Student: What are we starting from? The target is the FtsK gamma domain-containing protein from Bacillus, possibly just one domain of it: MKKSLTYEEVRDWVMSNPFGDRTMSPIAIKYRYMISYMDAAKFLERLEQDGIVSQWDEVVGSPRTILKTSQSSGNV

The starting binder is a nanobody: QVQLVESGGGLVQAGGSLRLSCAASGFTFNILLMRWYRQAPGKEREWVAAITFFLGRTYYADSVKGRFTISRDNAKNTVYLQMNSLKPEDTAVYYCNVEYLPNDDGPDDYWGQGTQVTVSA

Structure prediction before any mutation:
């Protein structure tokens, strides 16, 4: 059964702080879900728009900082 | 081959306006974002503005917020920087930078040759 990867699935994984250090990169998403770099970058751009990760910086390809995690919330 | 061509620079009086253009060619649907940087004589190059190609999100350095507007033409790989209320401290060479995917292994960037902006008192 083929199922499209959803933004919500990616978002929930990112917010779990999967590497324990609050970093996230397109490469990490690419290999987690076996998608193209471009599609991983698009997910990361949406995560930034929603305030979940920091914006890009001057260093090409540098990882973003996870600004919101599910680990420290206890709500929802 | 890939090319970035900046244009629109020149000499303008303080308080005036200029519009810079950056035309990207030879890139095939693999651009992630385009940025403007500037470098004044004797200073380090500094970032000015950026626009993303997926969602069209725009970003500005604090020193230019409210005065500069970045935009793009969706039909072309062309980005514009509208510069209003120009100040002498905006005098610099302005460079276009493209972050893109030459392959699926990760991004690289490419720099234009720059266009001179001079703002006289």
């Amino acid at each position: 059964m083929k199922k499209s990867l959803t933004y919500e699935e990616v978002r929930d994984w990112v917010m779990s702080n999967p590497f324990g250090d609050r970093t996230m990169s397109p490469i990490a998403i690419k290999y987690r879900y076996m998608i193209s770099y471009m599609d991983a970058a698009k997910f990361l751009e949406r995560l930034e728009q929603d305030g979940i990760v920091s914006q890009w910086d001057e260093v090409v390809g540098s990882p973003r900082t996870i600004l919101k995690t599910s680990q420290s919330s206890g709500n929802v | 081959q890939v090319q970035l061509v900046e244009s629109g620079g020149g000499l303008v009086q303080a308080g005036g306006s200029l519009r810079l253009s950056c035309a990207a060619s030879g890139f095939t649907f693999n651009i992630l974002l385009m940025r403007w940087y500037r470098q004044a004589p004797g200073k380090e190059r500094e970032w000015v503005a950026a626009i993303t190609f997926f969602l069209g999100r725009t970003y500005y350095a604090d020193s230019v917020k409210g005065r500069f507007t970045i935009s793009r033409d969706n039909a072309k790989n062309t980005v514009y920087l509208q510069m209003n209320s120009l100040k002498p401290e905006d005098t610099a060479v302005y460079y276009c930078n493209v972050e893109y995917l030459p392959n699926d292994d990760g991004p690289d960037d490419y720099w234009g040759q720059g266009t001179q902006v001079t703002v006289s008192a």

Tutor: All structures and binding outcomes here come from computation, and none from measurement. Numbering runs sequentially along each chain, not by an antibody scheme.

The binder's CDR2 lies along the target helix bearing K42, E45, R46, E48 and Q49. CDR3 reaches target K30, Y37, M38 and V60. CDR1 also touches target M38 and, with nearby framework residues, meets the target loop carrying W56 and E58.

Student: What does F54L/D105Y do to the binder?

Tutor: Predicted affinity falls sharply. Originally, F54 in CDR2 rests against target K42, E45 and R46, while D105 in CDR3 only grazes target I27. The variant has no reliable placement, so contacts cannot explain the loss. The starting design remains the current lead.

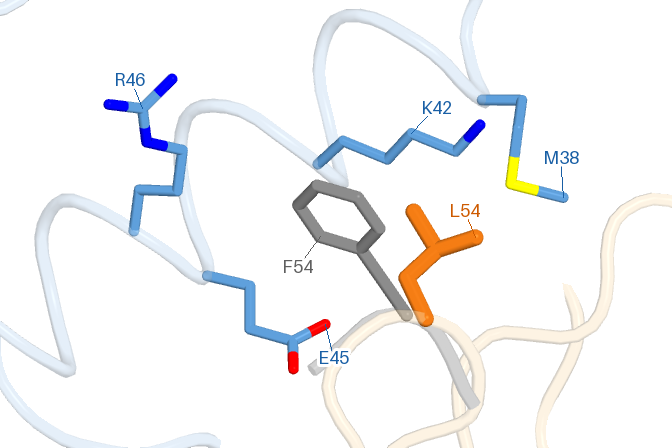
F54L overlaid on the earlier pose, with the old side chain gray, the new one orange, and target M38, K42, E45 and R46 blue. Throughout, dashed lines are the polar contacts of just the one model drawn; a bond that most other predictions lack is treated as absent in the text.

Student: And F54L/R57T, both in CDR2?

Tutor: This design comes out ahead in the prediction and becomes the current lead. The smaller L54 shifts toward target M38, A41 and K42, a plausible home for an aliphatic side chain. T57 gives up arginine's salt bridge to target E48 but hydrogen-bonds to target E45 and Q49. Either substitution could supply the gain.

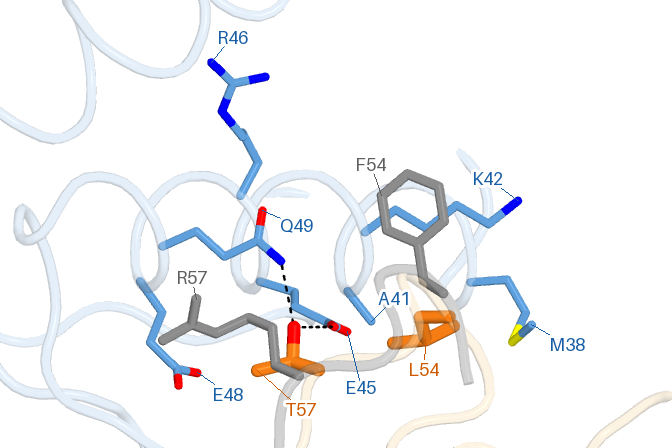
F54L/R57T beside target M38, A41, K42, E45, E48 and Q49.

Student: How does L55R/D109Y fare on that background?

Tutor: It is much less likely to bind, by the model. L55 in CDR2 had nestled against target E45 and R46, and D109 in CDR3 against target V60. Arginine might be repelled by target R46, but no dependable complex emerges to support that inference.

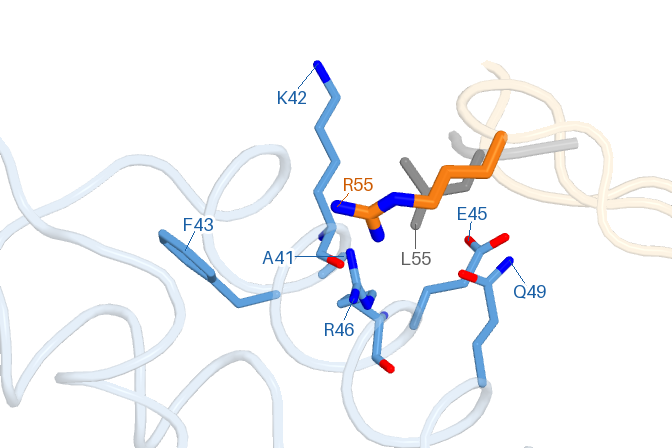
L55R superimposed on the earlier pose, near target K42, E45, R46 and Q49.

Student: What about L32K/D105W?

Tutor: That pair is expected to hurt badly. L32 in CDR1 had contacted target M38, while D105 skimmed target I27 and Y31. A charge beside methionine or a bulky ring at the rim could be costly, though the new arrangement is uncertain.

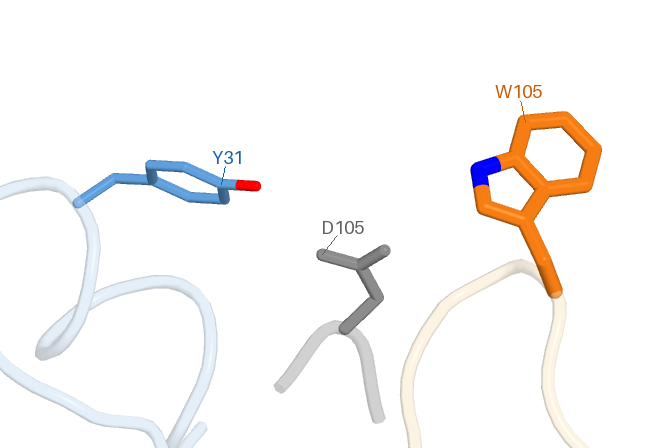
D105W laid onto the earlier pose beside target Y31.

Student: Suppose phenylalanine returns, in L54F/T57N?

Tutor: The result is a poorer predicted binder. F54 goes back to target K42, E45 and R46, adding a backbone hydrogen bond to E45. N57 still bonds to target Q49 but loses threonine's bonds to target E45, and binder D104 loses its packing against target Y37. The current lead keeps L54 and T57.

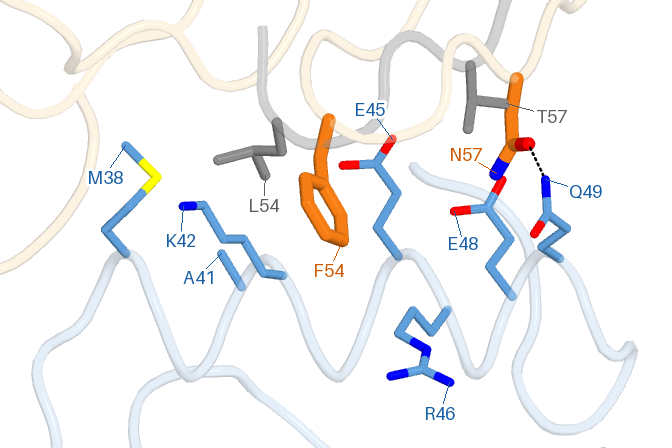
L54F/T57N among target M38, K42, E45, R46 and Q49.

Student: What happens with M34A/L55F?

Tutor: Predicted affinity drops steeply, and the binder cannot be placed with confidence. M34 in CDR1 had no stable target contact, so it may instead support the nanobody's fold. Phenylalanine may also fit poorly where L55 met target E45 and R46. The two effects cannot be separated.

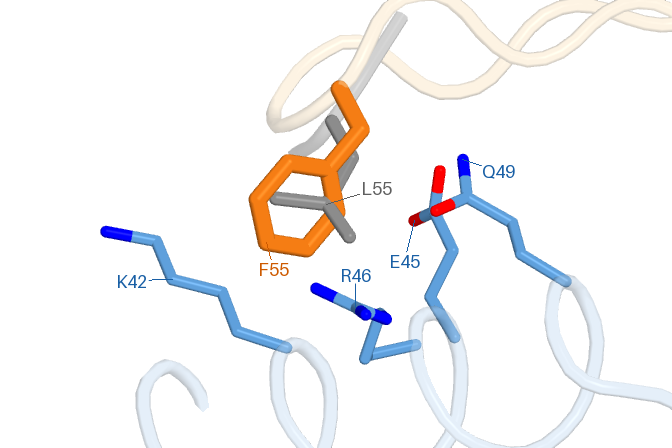
L55F overlaid on the earlier pose, with target K42, E45, R46 and Q49.

Student: And L32I/Y59V?

Tutor: It lands far behind in the prediction, without a trustworthy pose. Y59 in CDR2 had hydrogen-bonded to target E48 and lain against target E48, Q55 and W56. Valine has neither the hydroxyl nor the reach, which may matter, though isoleucine also changes the shape facing target M38.

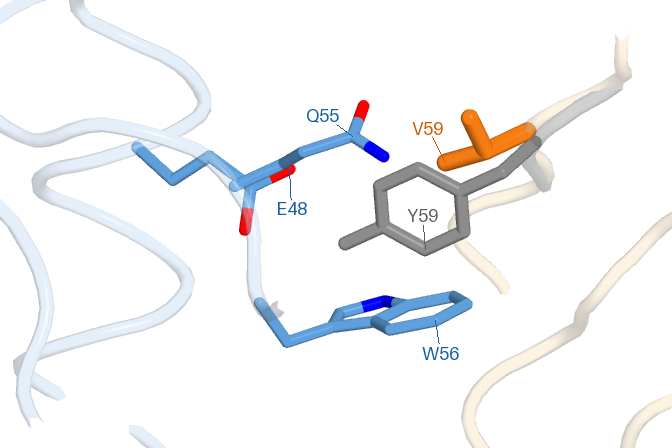
Y59V placed on the earlier pose, with target E48, Q55 and W56.

Student: How about L55A/Y59H?

Tutor: By the model, binding becomes far less likely. Alanine removes most of the side chain that covered target E45 and R46, and histidine may not reproduce tyrosine's bond to target E48. Both are inferences, since the new contacts are unresolved.

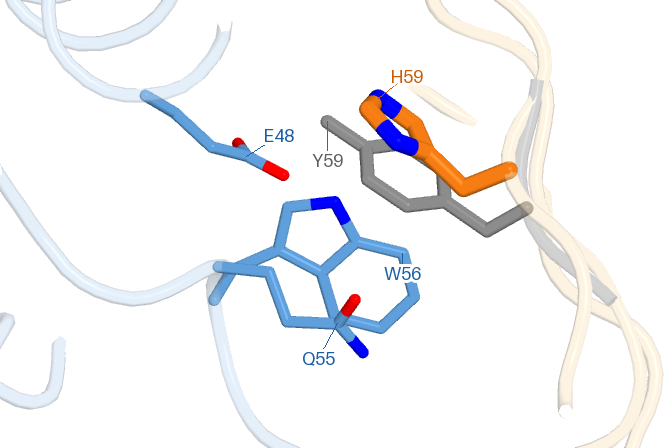
Y59H near target E48, Q55 and W56.

Student: What does A50S do alone?

Tutor: Predicted affinity rises, making this the current lead. A50 in CDR2 had touched target W56, whereas serine has no steady partner. Its neighbours rearrange: binder R35 and W47 leave target W56, binder L32 picks it up, and R35 now meets target E58 and bonds to the backbone of target D57. The benefit therefore seems indirect.

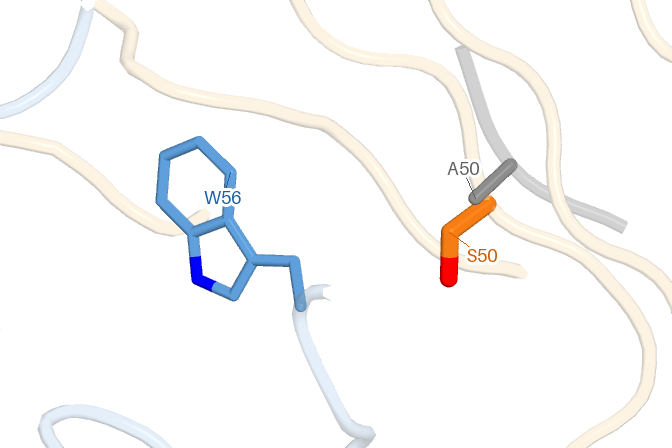
A50S beside target W56.

Student: With S50 in place, what about L33R/D105Y?

Tutor: It is a much poorer predicted binder. L33 in CDR1 had leaned on target W56, while D105 brushed target I27, K30 and Y31. With no credible pose, this pair alone cannot show which substitution is responsible.

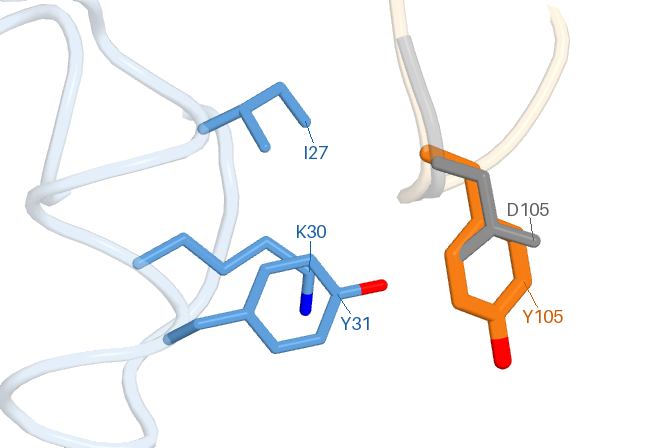
D105Y with target I27, K30 and Y31.

Student: And L33R by itself?

Tutor: Predicted affinity again falls a long way. Leucine's contact with target W56 disappears, and arginine sits near the similarly positive target R64. The contacts that binder L32 and R35 gained with S50 also vanish. Repulsion and lost packing plausibly act together.

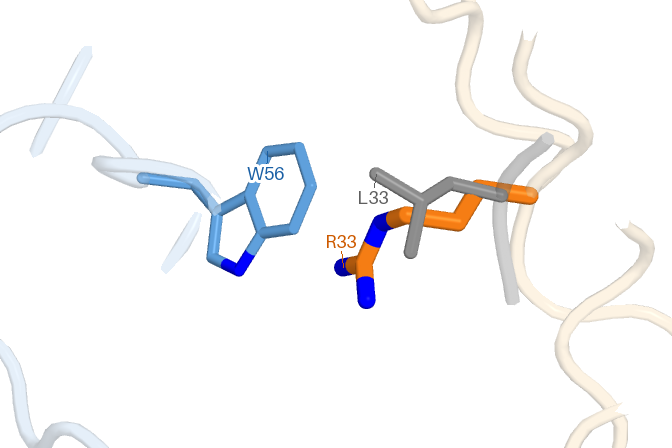
L33R beside target W56.

Student: And D105Y by itself?

Tutor: The prediction is essentially unchanged, so the current lead keeps D105. Tyrosine settles against target K30, where aspartate made only glancing contact, without evident benefit. This points to L33R as the main liability when the two are paired.

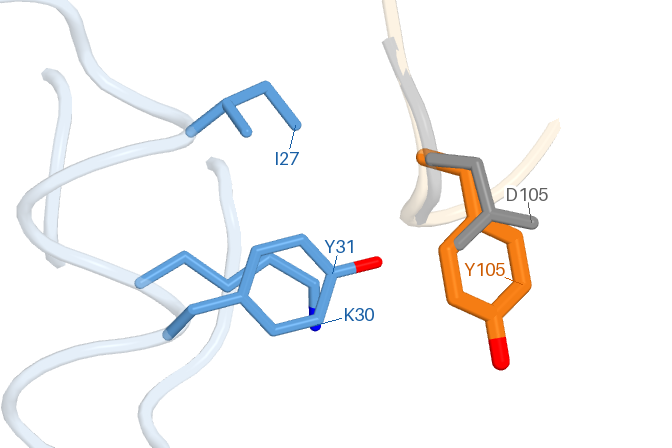
D105Y alongside target I27, K30 and Y31.

Student: What comes of L32M/L33R?

Tutor: This design comes out far behind in the prediction, with no well-defined complex. In the current lead, L32 touches target Y37, M38 and W56, and L33 shares that tryptophan. Methionine evidently does not offset the arginine here.

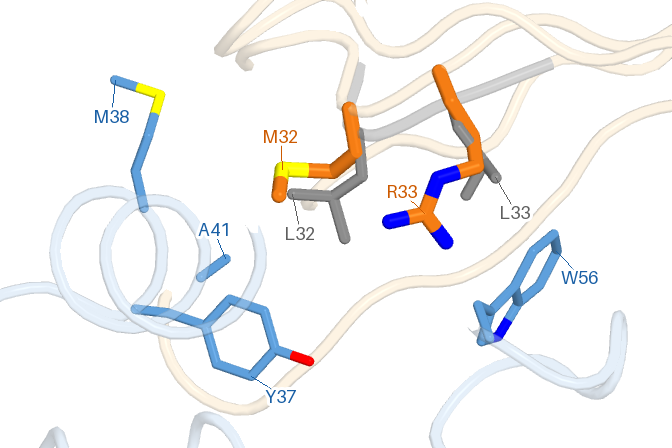
L32M/L33R with target Y37, M38, A41 and W56.

Student: What about L33R/E99V?

Tutor: It is a better predicted binder and becomes the current lead. R33 now lies against target W56 and forms a salt bridge with target E58, although target R64 remains close. Binder R35 also forms a salt bridge to that glutamate, and S50 hydrogen-bonds to it. In CDR3, V99 loses the contact E99 had with target V60.

So the effect of R33 depends on position 99. Perhaps removing the binder's own negative charge frees its arginines to engage target E58, or lets that glutamate approach. E99V alone is untested.

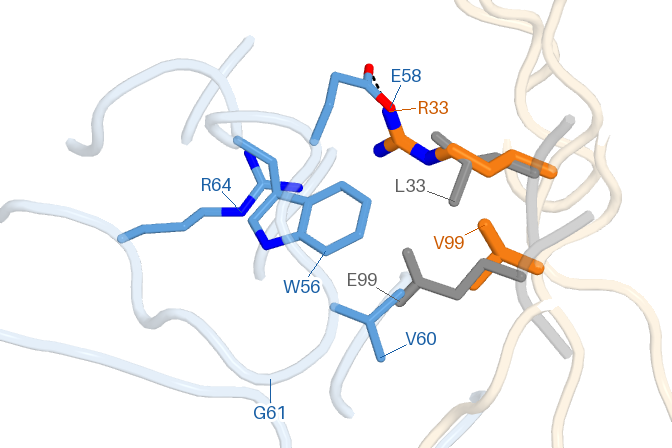
L33R/E99V with target W56, E58, V60 and R64.

Student: How does L101M/D104H, in CDR3, compare?

Tutor: It is expected to hurt greatly. D104 had a salt bridge to target K30, a hydrogen bond to the backbone of target Y37, and contact with target S36. Histidine keeps none of these. M101 retains leucine's contact with target Y37 but loses target M38. Losing the aspartate's anchoring is a likely cause, though it is not isolated.

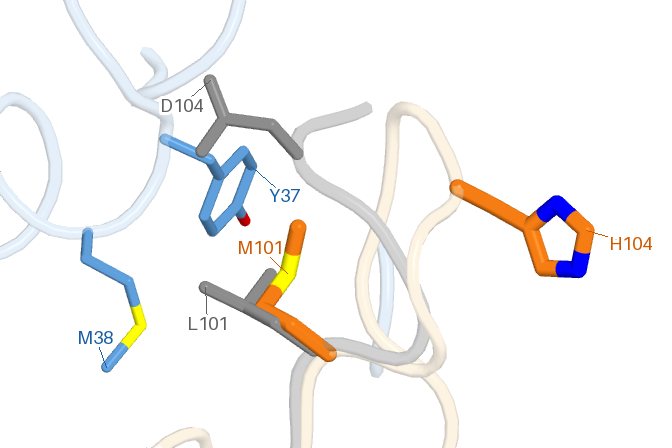
L101M/D104H near target Y37 and M38, with the old binder laid onto the new pose.

Student: And T57D/Y59F?

Tutor: The model makes this design less likely to bind. D57 keeps a hydrogen bond to target Q49 but loses the one to target E45, and brings negative charge close to target E45 and E48. F59 preserves the ring's packing but lacks the hydroxyl that bonded to target E48. Both seem ill suited to this acidic patch.

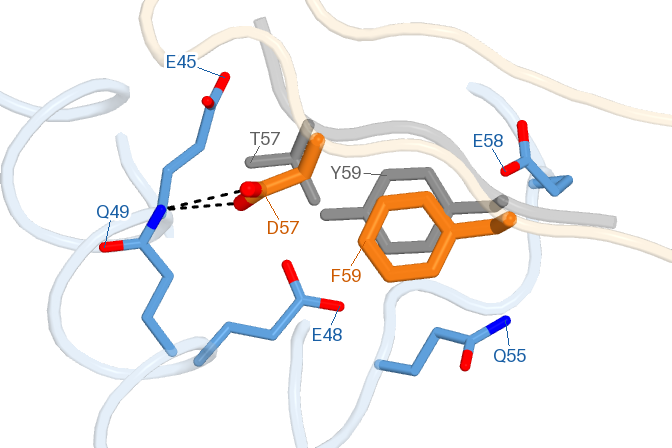
T57D/Y59F with target E45, E48, Q49 and Q55.

Student: What does L54K/P107V give?

Tutor: A large fall in predicted affinity. L54 had fitted against target M38, A41 and K42, and P107 in CDR3 against target Y37. Lysine may be unwelcome beside target K42, and losing proline may loosen the loop, but the pose is too uncertain to tell.

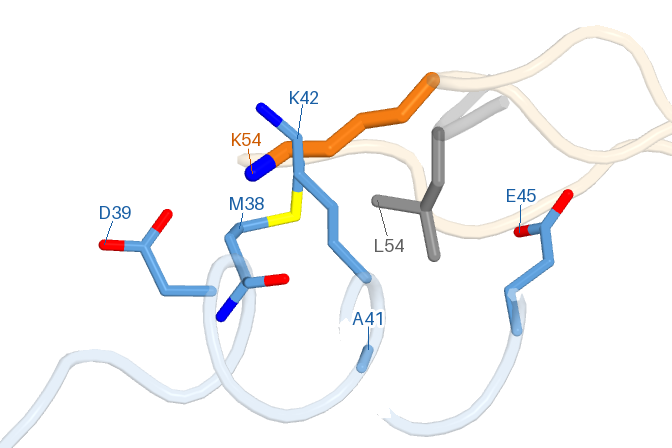
L54K overlaid on the earlier pose, near target M38, A41 and K42.

Student: And L32M/T52S?

Tutor: This pair is expected to help, and it becomes the current lead. Where L32 touched only target M38, the longer, flexible methionine also reaches target Y37. S52 in CDR2 keeps the hydrogen bond to target E45 while shedding threonine's packing there. Wider hydrophobic contact may explain the gain, but neither substitution is tested alone.

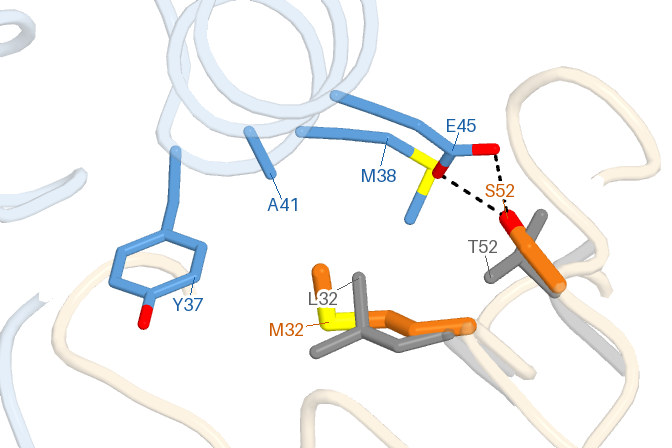
L32M/T52S with target Y37, M38, A41 and E45.

Student: Which design is best overall?

Tutor: That one, carrying L32M/L33R/A50S/T52S/F54L/R57T/E99V. It comes out far ahead of the start in the prediction, with a confidently modelled interface. Its sequence is: QVQLVESGGGLVQAGGSLRLSCAASGFTFNIMRMRWYRQAPGKEREWVASISFLLGTTYYADSVKGRFTISRDNAKNTVYLQMNSLKPEDTAVYYCNVVYLPNDDGPDDYWGQGTQVTVSA

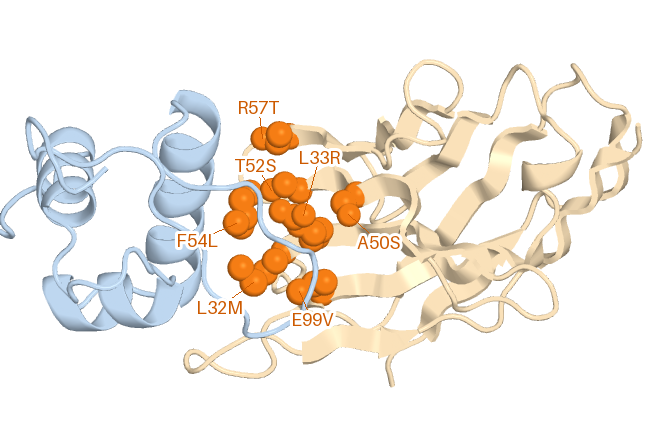
The whole final complex, with the target pale blue, the binder pale orange, and side chains that differ from the start as orange spheres.

Student: So what does this target want from a binder?

Tutor: Along the helix with target E45, E48 and Q49, the predictions favor neutral hydrogen-bonding side chains: binder S52, T57 and Y59. Beside them, they favor leucines at 54 and 55, covering the target surface from M38 to R46.

Around target Y37 and M38, they favor hydrophobic contact from binder M32, L101 and P107, with the acidic D104 paired to target K30. At the loop, they favor surrounding target E58 with binder R33, R35 and S50, but R33 is expected to help only in the company of V99.

The predictions argue against introducing R33 while E99 remains. More tentatively, since the evidence comes from paired substitutions, they disfavor positive charge at binder positions 32, 54 and 55, negative charge at 57, and replacing Y59 or D104.